Fitting a nanobody to a charged helical face of a Roseimicrobium DUF479 protein

Arginine, aspartate and glutamate crowd this site on the DUF479 domain-containing protein from Roseimicrobium, with a tyrosine and a few small or aliphatic residues among them. A binder has to cover these mostly helical surfaces without stranding their charges, since burying a charge costs hydration that a well-placed partner must repay. All structures and outcomes here come from computation, and none has been checked by experiment.

Target sequence: MNWLAHVHLSPPDVEFQLGNLLADVLRREPRGVMGPSFEAGRCCHAAIDRFTDTHPIVHRSKMRIIPSHRRYAGILVDMFYDHFLAKNWEQFHESTLRDFTRQFQAEATSRRHQLPEDGADLIEYLVREDRLYSYRKLDGIEAALQRMSLRLTARWKKTVRMQDAVAPVRLHGEEMEKDFLEFFPELMAYVASGEWWSARSARDAA

Starting nanobody: DVQLQASGGGSVQAGGSLRLSCVASQNILQFLTLGWYRQVPGSQRERVALIIEDTPFYAGSVEGRFTISRDNAKNSIYLQMNNLKPEDSAVYYCRAFEDDDYWGQGTQVTVSS

Co-folded model of the target and the binder:
Amino acid sequence: MNWLAHVHLSPPDVEFQLGNLLADVLRREPRGVMGPSFEAGRCCHAAIDRFTDTHPIVHRSKMRIIPSHRRYAGILVDMFYDHFLAKNWEQFHESTLRDFTRQFQAEATSRRHQLPEDGADLIEYLVREDRLYSYRKLDGIEAALQRMSLRLTARWKKTVRMQDAVAPVRLHGEEMEKDFLEFFPELMAYVASGEWWSARSARDAA
Amino acid sequence: DVQLQASGGGSVQAGGSLRLSCVASQNILQFLTLGWYRQVPGSQRERVALIIEDTPFYAGSVEGRFTISRDNAKNSIYLQMNNLKPEDSAVYYCRAFEDDDYWGQGTQVTVSS
Repeated sequence: MNWLAHVHLSPPDVEFQLGNLLADVLRREPRGVMGPSFEAGRCCHAAIDRFTDTHPIVHRSKMRIIPSHRRYAGILVDMFYDHFLAKNWEQFHESTLRDFTRQFQAEATSRRHQLPEDGADLIEYLVREDRLYSYRKLDGIEAALQRMSLRLTARWKKTVRMQDAVAPVRLHGEEMEKDFLEFFPELMAYVASGEWWSARSARDAA
Repeated sequence: DVQLQASGGGSVQAGGSLRLSCVASQNILQFLTLGWYRQVPGSQRERVALIIEDTPFYAGSVEGRFTISRDNAKNSIYLQMNNLKPEDSAVYYCRAFEDDDYWGQGTQVTVSS
């Protein structure tokens, strides 16, 4: 799942939301610096990714990616699922997508001075770009994929064009949208159960 | 491995200008974040300016006076520093970041009253 889903799946606690959202960019920060809600959010992020990456429905969606781009299927499905979350937002949240993203961005901005600088900078970037709200349209997803593709092209010295996978979804995305609508309630129930926290505690005791 | 070479520092009087350059050994398009940081001896390194993708950000103390830019064809990052003040005196470091974190060797800026 991408940024929008990680914020949505968090409780209405901005510290938890920030831990979940910023887990990758702040992975080198020592534990205990940010407090318990932030650390729980960081753990929740890892649990969401593990549950998603191993789920049969997600594998089915990955197989719907056009064959030429299937090597990027993980990234593509994560982005398309955030799009389908935004498109179907009213099924999964009481507030509108606009109100939810504005509320989160305001609360996150008010806490930016308590964040490590790399996390604060990413928050300011997301707010300035209205990035989470932009996922409601495939144009926002396409723009994000194009920027990621430029970076991967430069890194691998090989042409990457993940944005070319967007056109099939514009025309025939209904089956992947059905996959998302089947999957996301299962992910929500998993996160709400807290069993990912209990499993972590058992692992740490070993 | 990526090497960053910072240059363009020097001595200037208050109100003057300098342009810092940082040349990367690899294509800078691969990095999400490019930036300039500064450090006075005995203090923590502080952010001066950065670009996240194409969006620039500035410390409040330099906003309106400094401009960060990039030239992808030259694998270079720039910091144009105008209306310099004595408090801008520091070693300036360039940075390139996504998963891995790369720093330049630094270039000294000294602003006299």

Numbering runs sequentially along each chain rather than by an antibody scheme, and residues are the nanobody's unless marked as the target's. Each variant is built on and compared with the incumbent, the best design so far.

Variant 1. Leu32→Phe + Ile52→Met is predicted to bind much more weakly. In the incumbent, Leu32 of CDR1 rests against target Arg151, and Ile52 of CDR2 against target Asp121 and Tyr125. The variant has no reliable placement on the target, so its contacts are unknown. The bulkier ring or the more flexible methionine could disturb the fit.

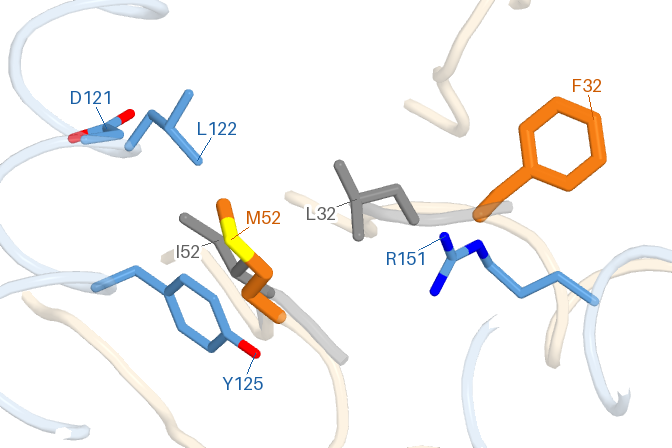
Ile52→Met and Leu32→Phe are overlaid on the earlier pose near target Asp121, Leu122, Tyr125 and Arg151, with old side chains gray, new ones orange and target residues blue. These views use one predicted model apiece and draw its polar contacts as dashes; some don't hold up in repeat predictions, and the text doesn't count them.

Variant 2. With Phe31→Asp + Thr55→Trp, the modelled interface deteriorates sharply. Phe31 of CDR1 only grazes target Arg151, whereas Thr55 of CDR2 lies against target Tyr125 and Arg128 and hydrogen-bonds to target Glu129. No dependable pose emerges. Tryptophan lacks the hydroxyl and needs far more room, though losing Phe31 may also matter.

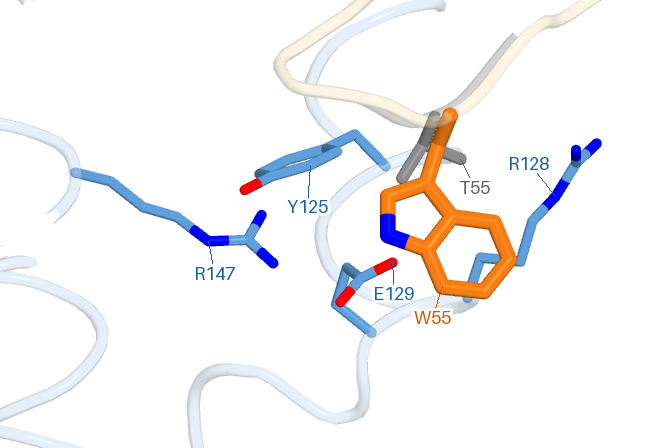
Thr55→Trp is overlaid on the earlier pose beside target Tyr125, Arg128, Glu129 and Arg147.

Variant 3. Arg95→Gln + Asp101→Ser, both in CDR3, is predicted to destabilize the complex. Arg95 forms a salt bridge with target Asp118, while Asp101 makes no lasting contact. The variant's binding mode is uncertain, but neutral glutamine cannot preserve an ion pair, making it the likelier cause.

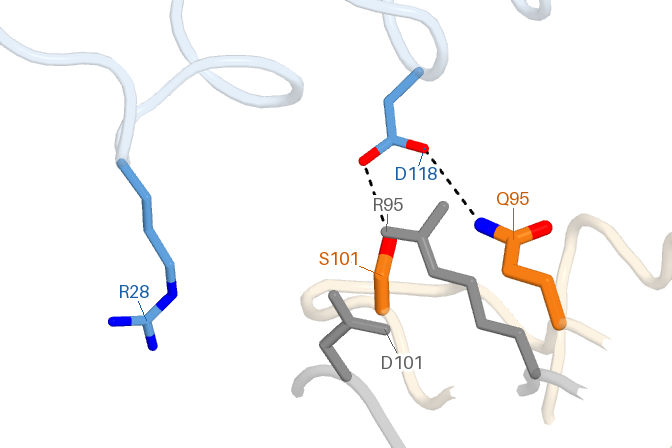
Arg95→Gln and Asp101→Ser are shown with target Arg28 and Asp118.

Variant 4. Pro56→Tyr + Phe57→Tyr makes the modelled interface deteriorate severely. In CDR2, the Pro56 backbone hydrogen-bonds to target Arg128, and Phe57 covers target Glu124, Tyr125 and Arg128. The variant finds no convincing pose. Removing proline may loosen the backbone, and the added bulk may be hard to accommodate.

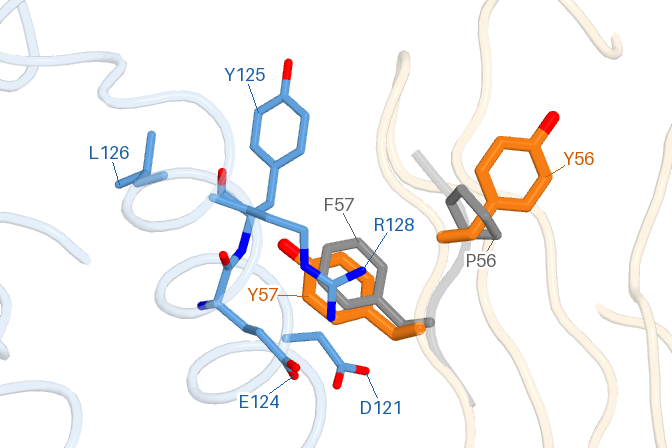
Phe57→Tyr and Pro56→Tyr are overlaid on the earlier pose near target Asp121, Glu124, Tyr125, Leu126 and Arg128.

Variant 5. For Leu29→Lys + Phe31→Ile, much weaker binding is predicted. Leu29 of CDR1 brushes target Leu150, Arg151 and Ala154, and Phe31 is similarly peripheral. Such light contacts explain little, and the variant cannot be placed reliably. Lysine might be repelled by the nearby arginine, or the loop might change shape.

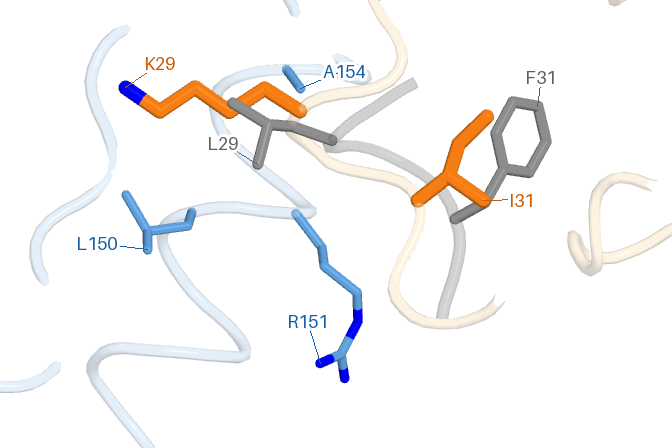
Leu29→Lys and Phe31→Ile are overlaid on the earlier pose beside target Leu150, Arg151 and Ala154.

Variant 6. Phe57→Met + Glu98→Asp is predicted to destabilize the complex greatly. The ring over target Tyr125 gives way to a flexible chain, and Glu98 of CDR3, which pairs with target Arg151 and Arg155, loses a methylene. With no trustworthy pose, one can only suspect poorer packing or a carboxylate that falls short.

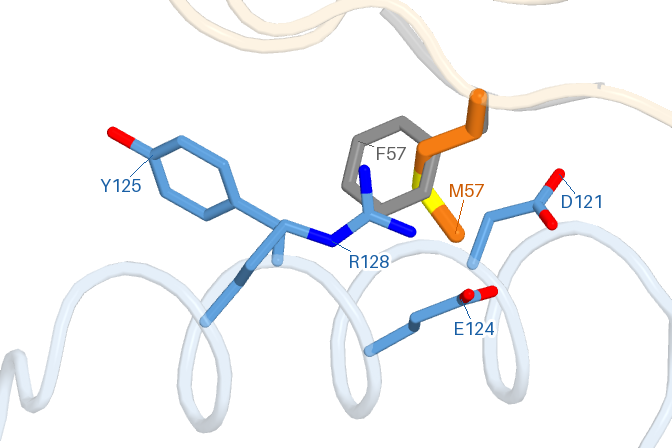
Phe57→Met is overlaid on the earlier pose against target Asp121, Glu124, Tyr125 and Arg128.

Variant 7. The modelled interface deteriorates heavily with Gln30→Ala + Glu98→Asp. Gln30 of CDR1 leans on target Ala154 and Arg155, offering surface that alanine largely lacks. The pose is again unresolved. Asp98 is shared with the previous variant, which suggests that reach matters there, although neither isolates it.

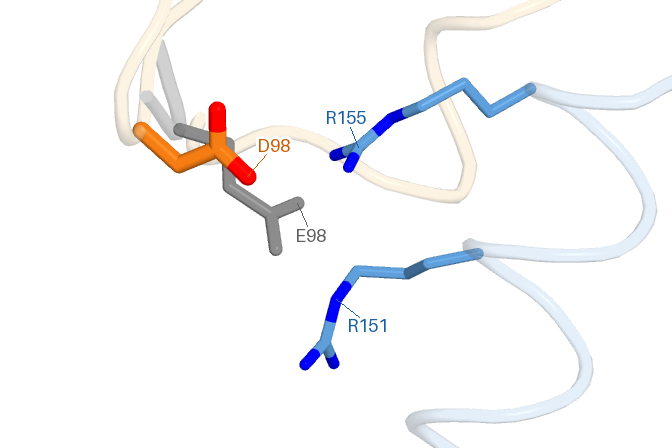
Glu98→Asp is overlaid on the earlier pose facing target Arg151 and Arg155.

Variant 8. Phe57→Leu + Asp99→Gln is predicted to bind far more tightly and becomes the incumbent. Leu57 keeps the packing on target Glu124 and Tyr125 but releases target Arg128, while Thr55 gains packing against target Glu129. In CDR3, Asp99 had salt bridges to target Arg27 and Arg155 and backbone hydrogen bonds to target Arg27 and Arg28; Gln99 merely skims target Arg27 and Arg155.

The contacts alone do not explain the gain. Compact leucine may let CDR2 settle better, or glutamine may ease charge crowding between Glu98 and Asp100.

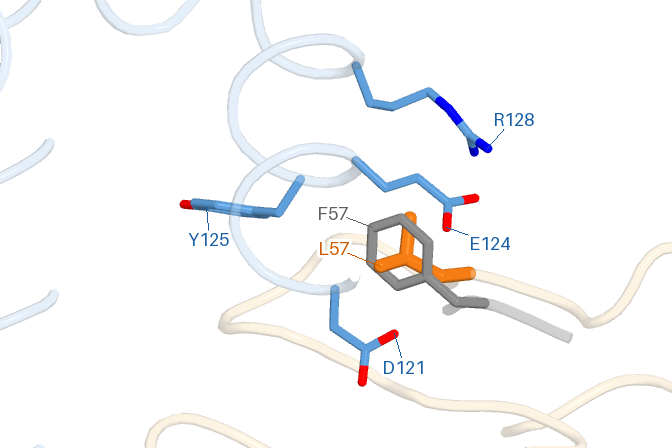
Phe57→Leu is shown with target Asp121, Glu124, Tyr125 and Arg128.

Variant 9. Leu32→Phe + Glu98→Asp is predicted to destabilize the new complex substantially. Both positions meet target Arg151, Leu32 by packing and Glu98 by a salt bridge. No credible pose results. Enlarging one neighbor of that arginine while shortening the other may leave its charge poorly paired.

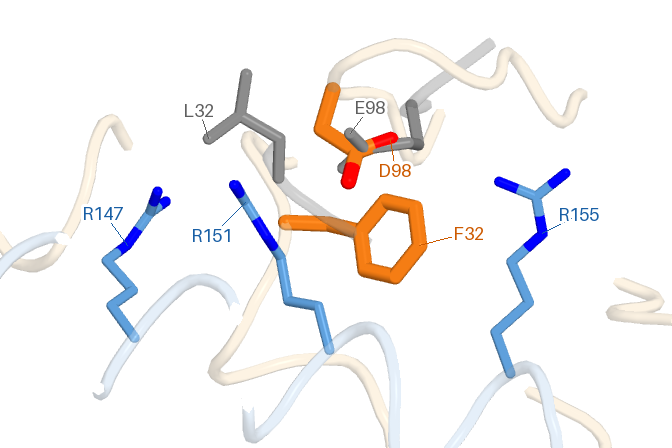
Glu98→Asp and Leu32→Phe are shown with target Arg147, Arg151 and Arg155.

Variant 10. With Ile52→Met + Gln99→Asp, predicted binding is far weaker. Methionine replaces the branched side chain against target Asp121 and Tyr125, and aspartate restores the original charge near target Arg27 and Arg155. The variant has no settled placement, and either mutation could be responsible.

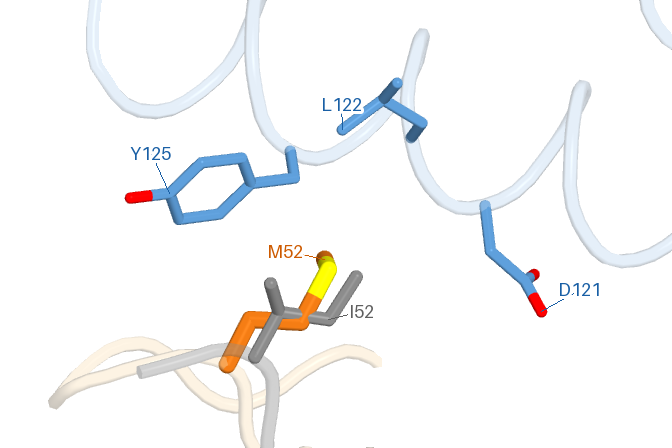
Ile52→Met is overlaid on the earlier pose near target Asp121, Leu122 and Tyr125.

Variant 11. Thr33→Lys + Gln99→Asp causes a large deterioration of the modelled interface. Thr33 of CDR1 had no persistent contact, but Lys33 forms a salt bridge with target Asp118. Asp99 only grazes target Arg28. Elsewhere, Tyr37 gains a hydrogen bond to target Glu117, and Glu63 a salt bridge to target Arg128.

In exchange, Arg95 loses its salt bridge to target Asp118, Glu98 its bridge to target Arg151, and Pro56 its backbone bond to target Arg128. Lysine may displace Arg95 and shift the nanobody, so a new ion pair need not be a net gain.

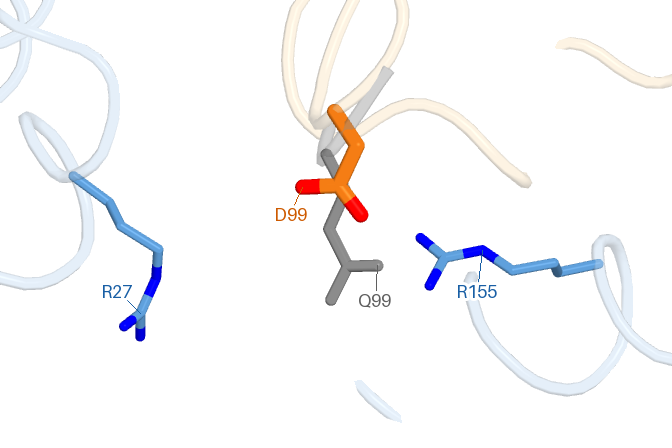
Gln99→Asp is shown with target Arg27 and Arg155.

Variant 12. Leu32→Phe + Glu98→Asp + Gln99→Asp is predicted to bind much more weakly. It repeats variant 9's changes around target Arg151 and adds an acid where Gln99 skims target Arg27 and Arg155. The pose remains uncertain, so extra negative charge does not appear to rescue that pair.

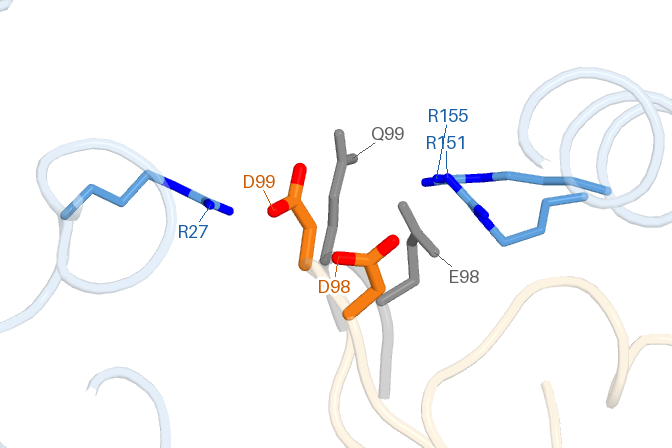
Gln99→Asp and Glu98→Asp are overlaid on the earlier pose near target Arg27, Arg151 and Arg155.

Variant 13. The modelled interface improves with Asn27→Asp + Leu50→Ile + Phe97→Leu, and all three are carried forward. Position 27 in CDR1 still lies against target Ala154, position 50 in CDR2 still packs on target Asp121, and position 97 in CDR3 still just brushes target Asp118. Unchanged contacts leave the gain unexplained. Asp27 may suit the arginine-rich helix nearby, or the hydrophobic replacements may refine loop shape.

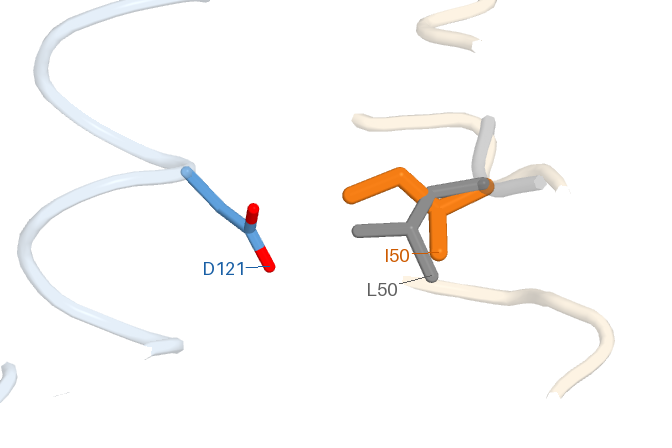
Leu50→Ile is shown beside target Asp121.

Variant 14. Leu29→His + Arg95→Leu is predicted to destabilize the complex severely. Histidine puts a polar ring where Leu29 lightly touches target Leu150, Arg151 and Ala154, and leucine removes the charge paired with target Asp118. No reliable pose is found. As in variant 3, losing Arg95 is a plausible cause, though histidine may contribute.

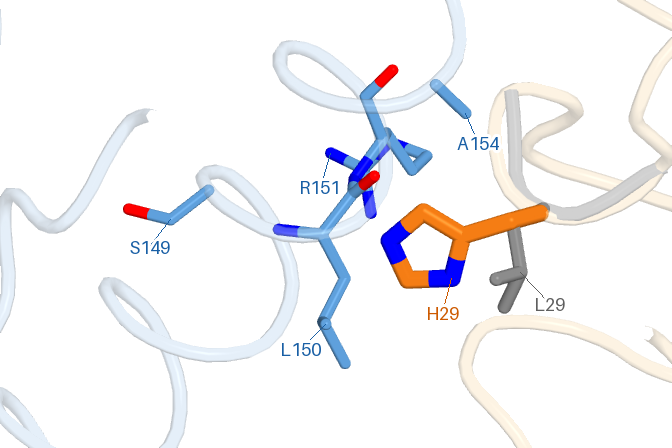
Leu29→His is overlaid on the earlier pose near target Ser149, Leu150, Arg151 and Ala154.

Variant 15. For Leu32→Phe + Ile52→Leu, the prediction is far weaker binding. Position 32 grows beside target Arg151, while position 52 keeps its size but moves its branch point next to target Asp121 and Tyr125. The variant cannot be placed convincingly. Isoleucine's particular shape may matter, but the accompanying phenylalanine leaves that open.

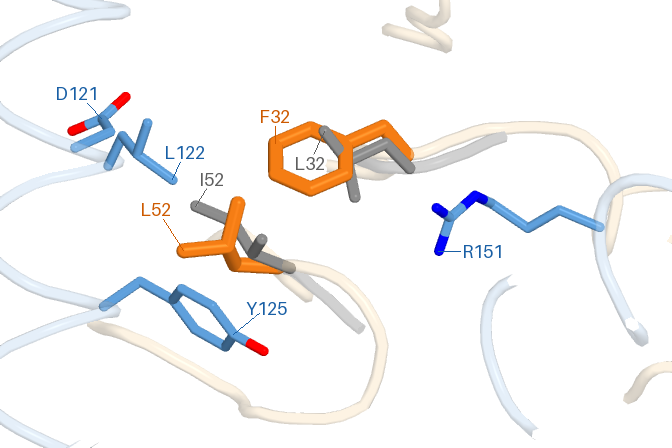
Ile52→Leu and Leu32→Phe are overlaid on the earlier pose near target Asp121, Leu122, Tyr125 and Arg151.

Variant 16. Leu29→Ala + Leu32→Phe is predicted to stabilize the complex and takes over as incumbent. Ala29 retains leucine's glancing contact with target Leu150, Arg151 and Ala154. Phe32 keeps the packing on target Arg151 and also reaches target Leu122, a nonpolar partner amid the charges.

Every earlier Phe32 variant kept Leu29 and altered Ile52 or Glu98. Those companion mutations may have caused the predicted losses, or the ring may need a smaller residue at position 29.

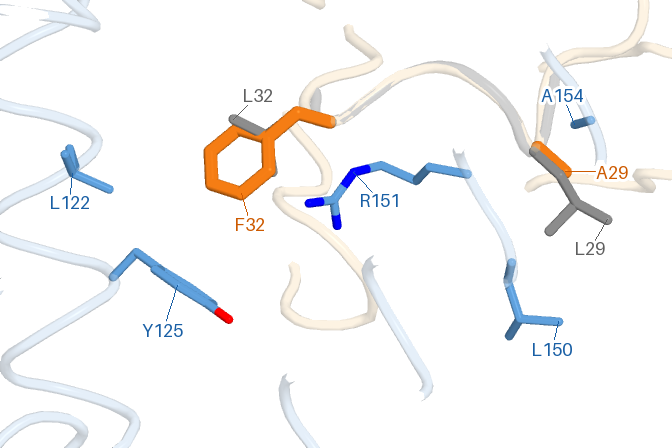
Leu32→Phe and Leu29→Ala are shown with target Leu122, Tyr125, Leu150, Arg151 and Ala154.

Variant 17. With Phe32→Asp + Thr55→Val, the modelled interface deteriorates greatly. Aspartate replaces the ring against target Leu122 and Arg151, while valine mimics threonine's shape without the hydroxyl available to target Glu129. No dependable pose emerges. The pair probably puts charge where packing is needed and a nonpolar group where a hydrogen bond is needed.

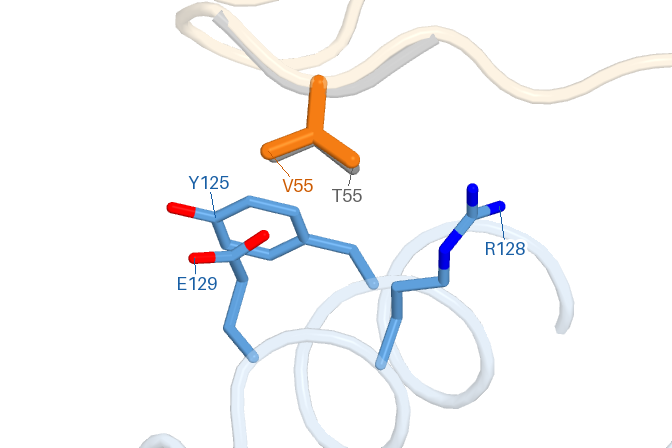
Thr55→Val is overlaid on the earlier pose beside target Tyr125, Arg128 and Glu129.

The best design overall is variant 16, carrying Asn27→Asp + Leu29→Ala + Leu32→Phe + Leu50→Ile + Phe57→Leu + Phe97→Leu + Asp99→Gln. It is predicted to bind far more tightly than the start, with a confidently modelled interface.

Final nanobody: DVQLQASGGGSVQAGGSLRLSCVASQDIAQFFTLGWYRQVPGSQRERVAIIIEDTPLYAGSVEGRFTISRDNAKNSIYLQMNNLKPEDSAVYYCRALEQDDYWGQGTQVTVSS

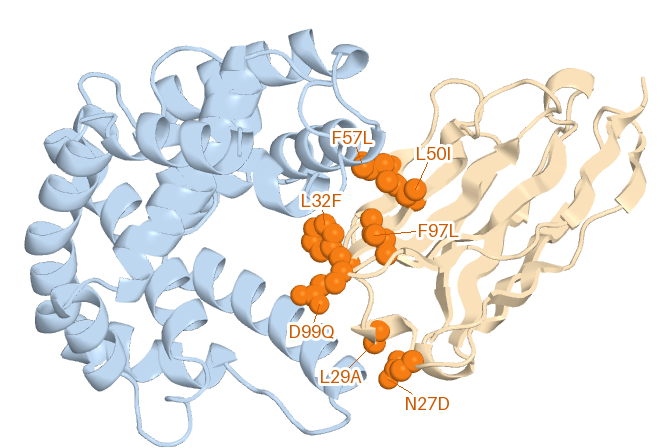
The whole final complex shows the target in pale blue, the nanobody in pale orange and side chains differing from the start as orange spheres.

The predictions favor closely fitted packing on this target. Ile50, Ile52 and Leu57 supply branched aliphatic surface over target Asp121, Glu124 and Tyr125, Phe32 spans target Leu122 and Arg151, and Asp27 and Gln30 rest on target Ala154. Alongside, small polar Thr55 hydrogen-bonds to target Glu129, and the Pro56 backbone to target Arg128.

Around that packing, the models favor matched charges. Framework Arg47 pairs with target Asp121 and Glu124, and Arg95 with target Asp118. Glu53 meets target Arg131 and Arg151, Glu98 also reaches target Arg151, and Asp100 pairs with target Arg155. The preferred designs have neutral Gln99, whose backbone in the final model hydrogen-bonds to target Arg27.

The predictions disfavor variants that shorten Glu98, neutralize Arg95, replace Ile52, Thr55 or Pro56, or add charge at positions 29, 31, 32, 33 or 99. Because every mutation comes with another, these cautions apply most firmly to the combinations tried.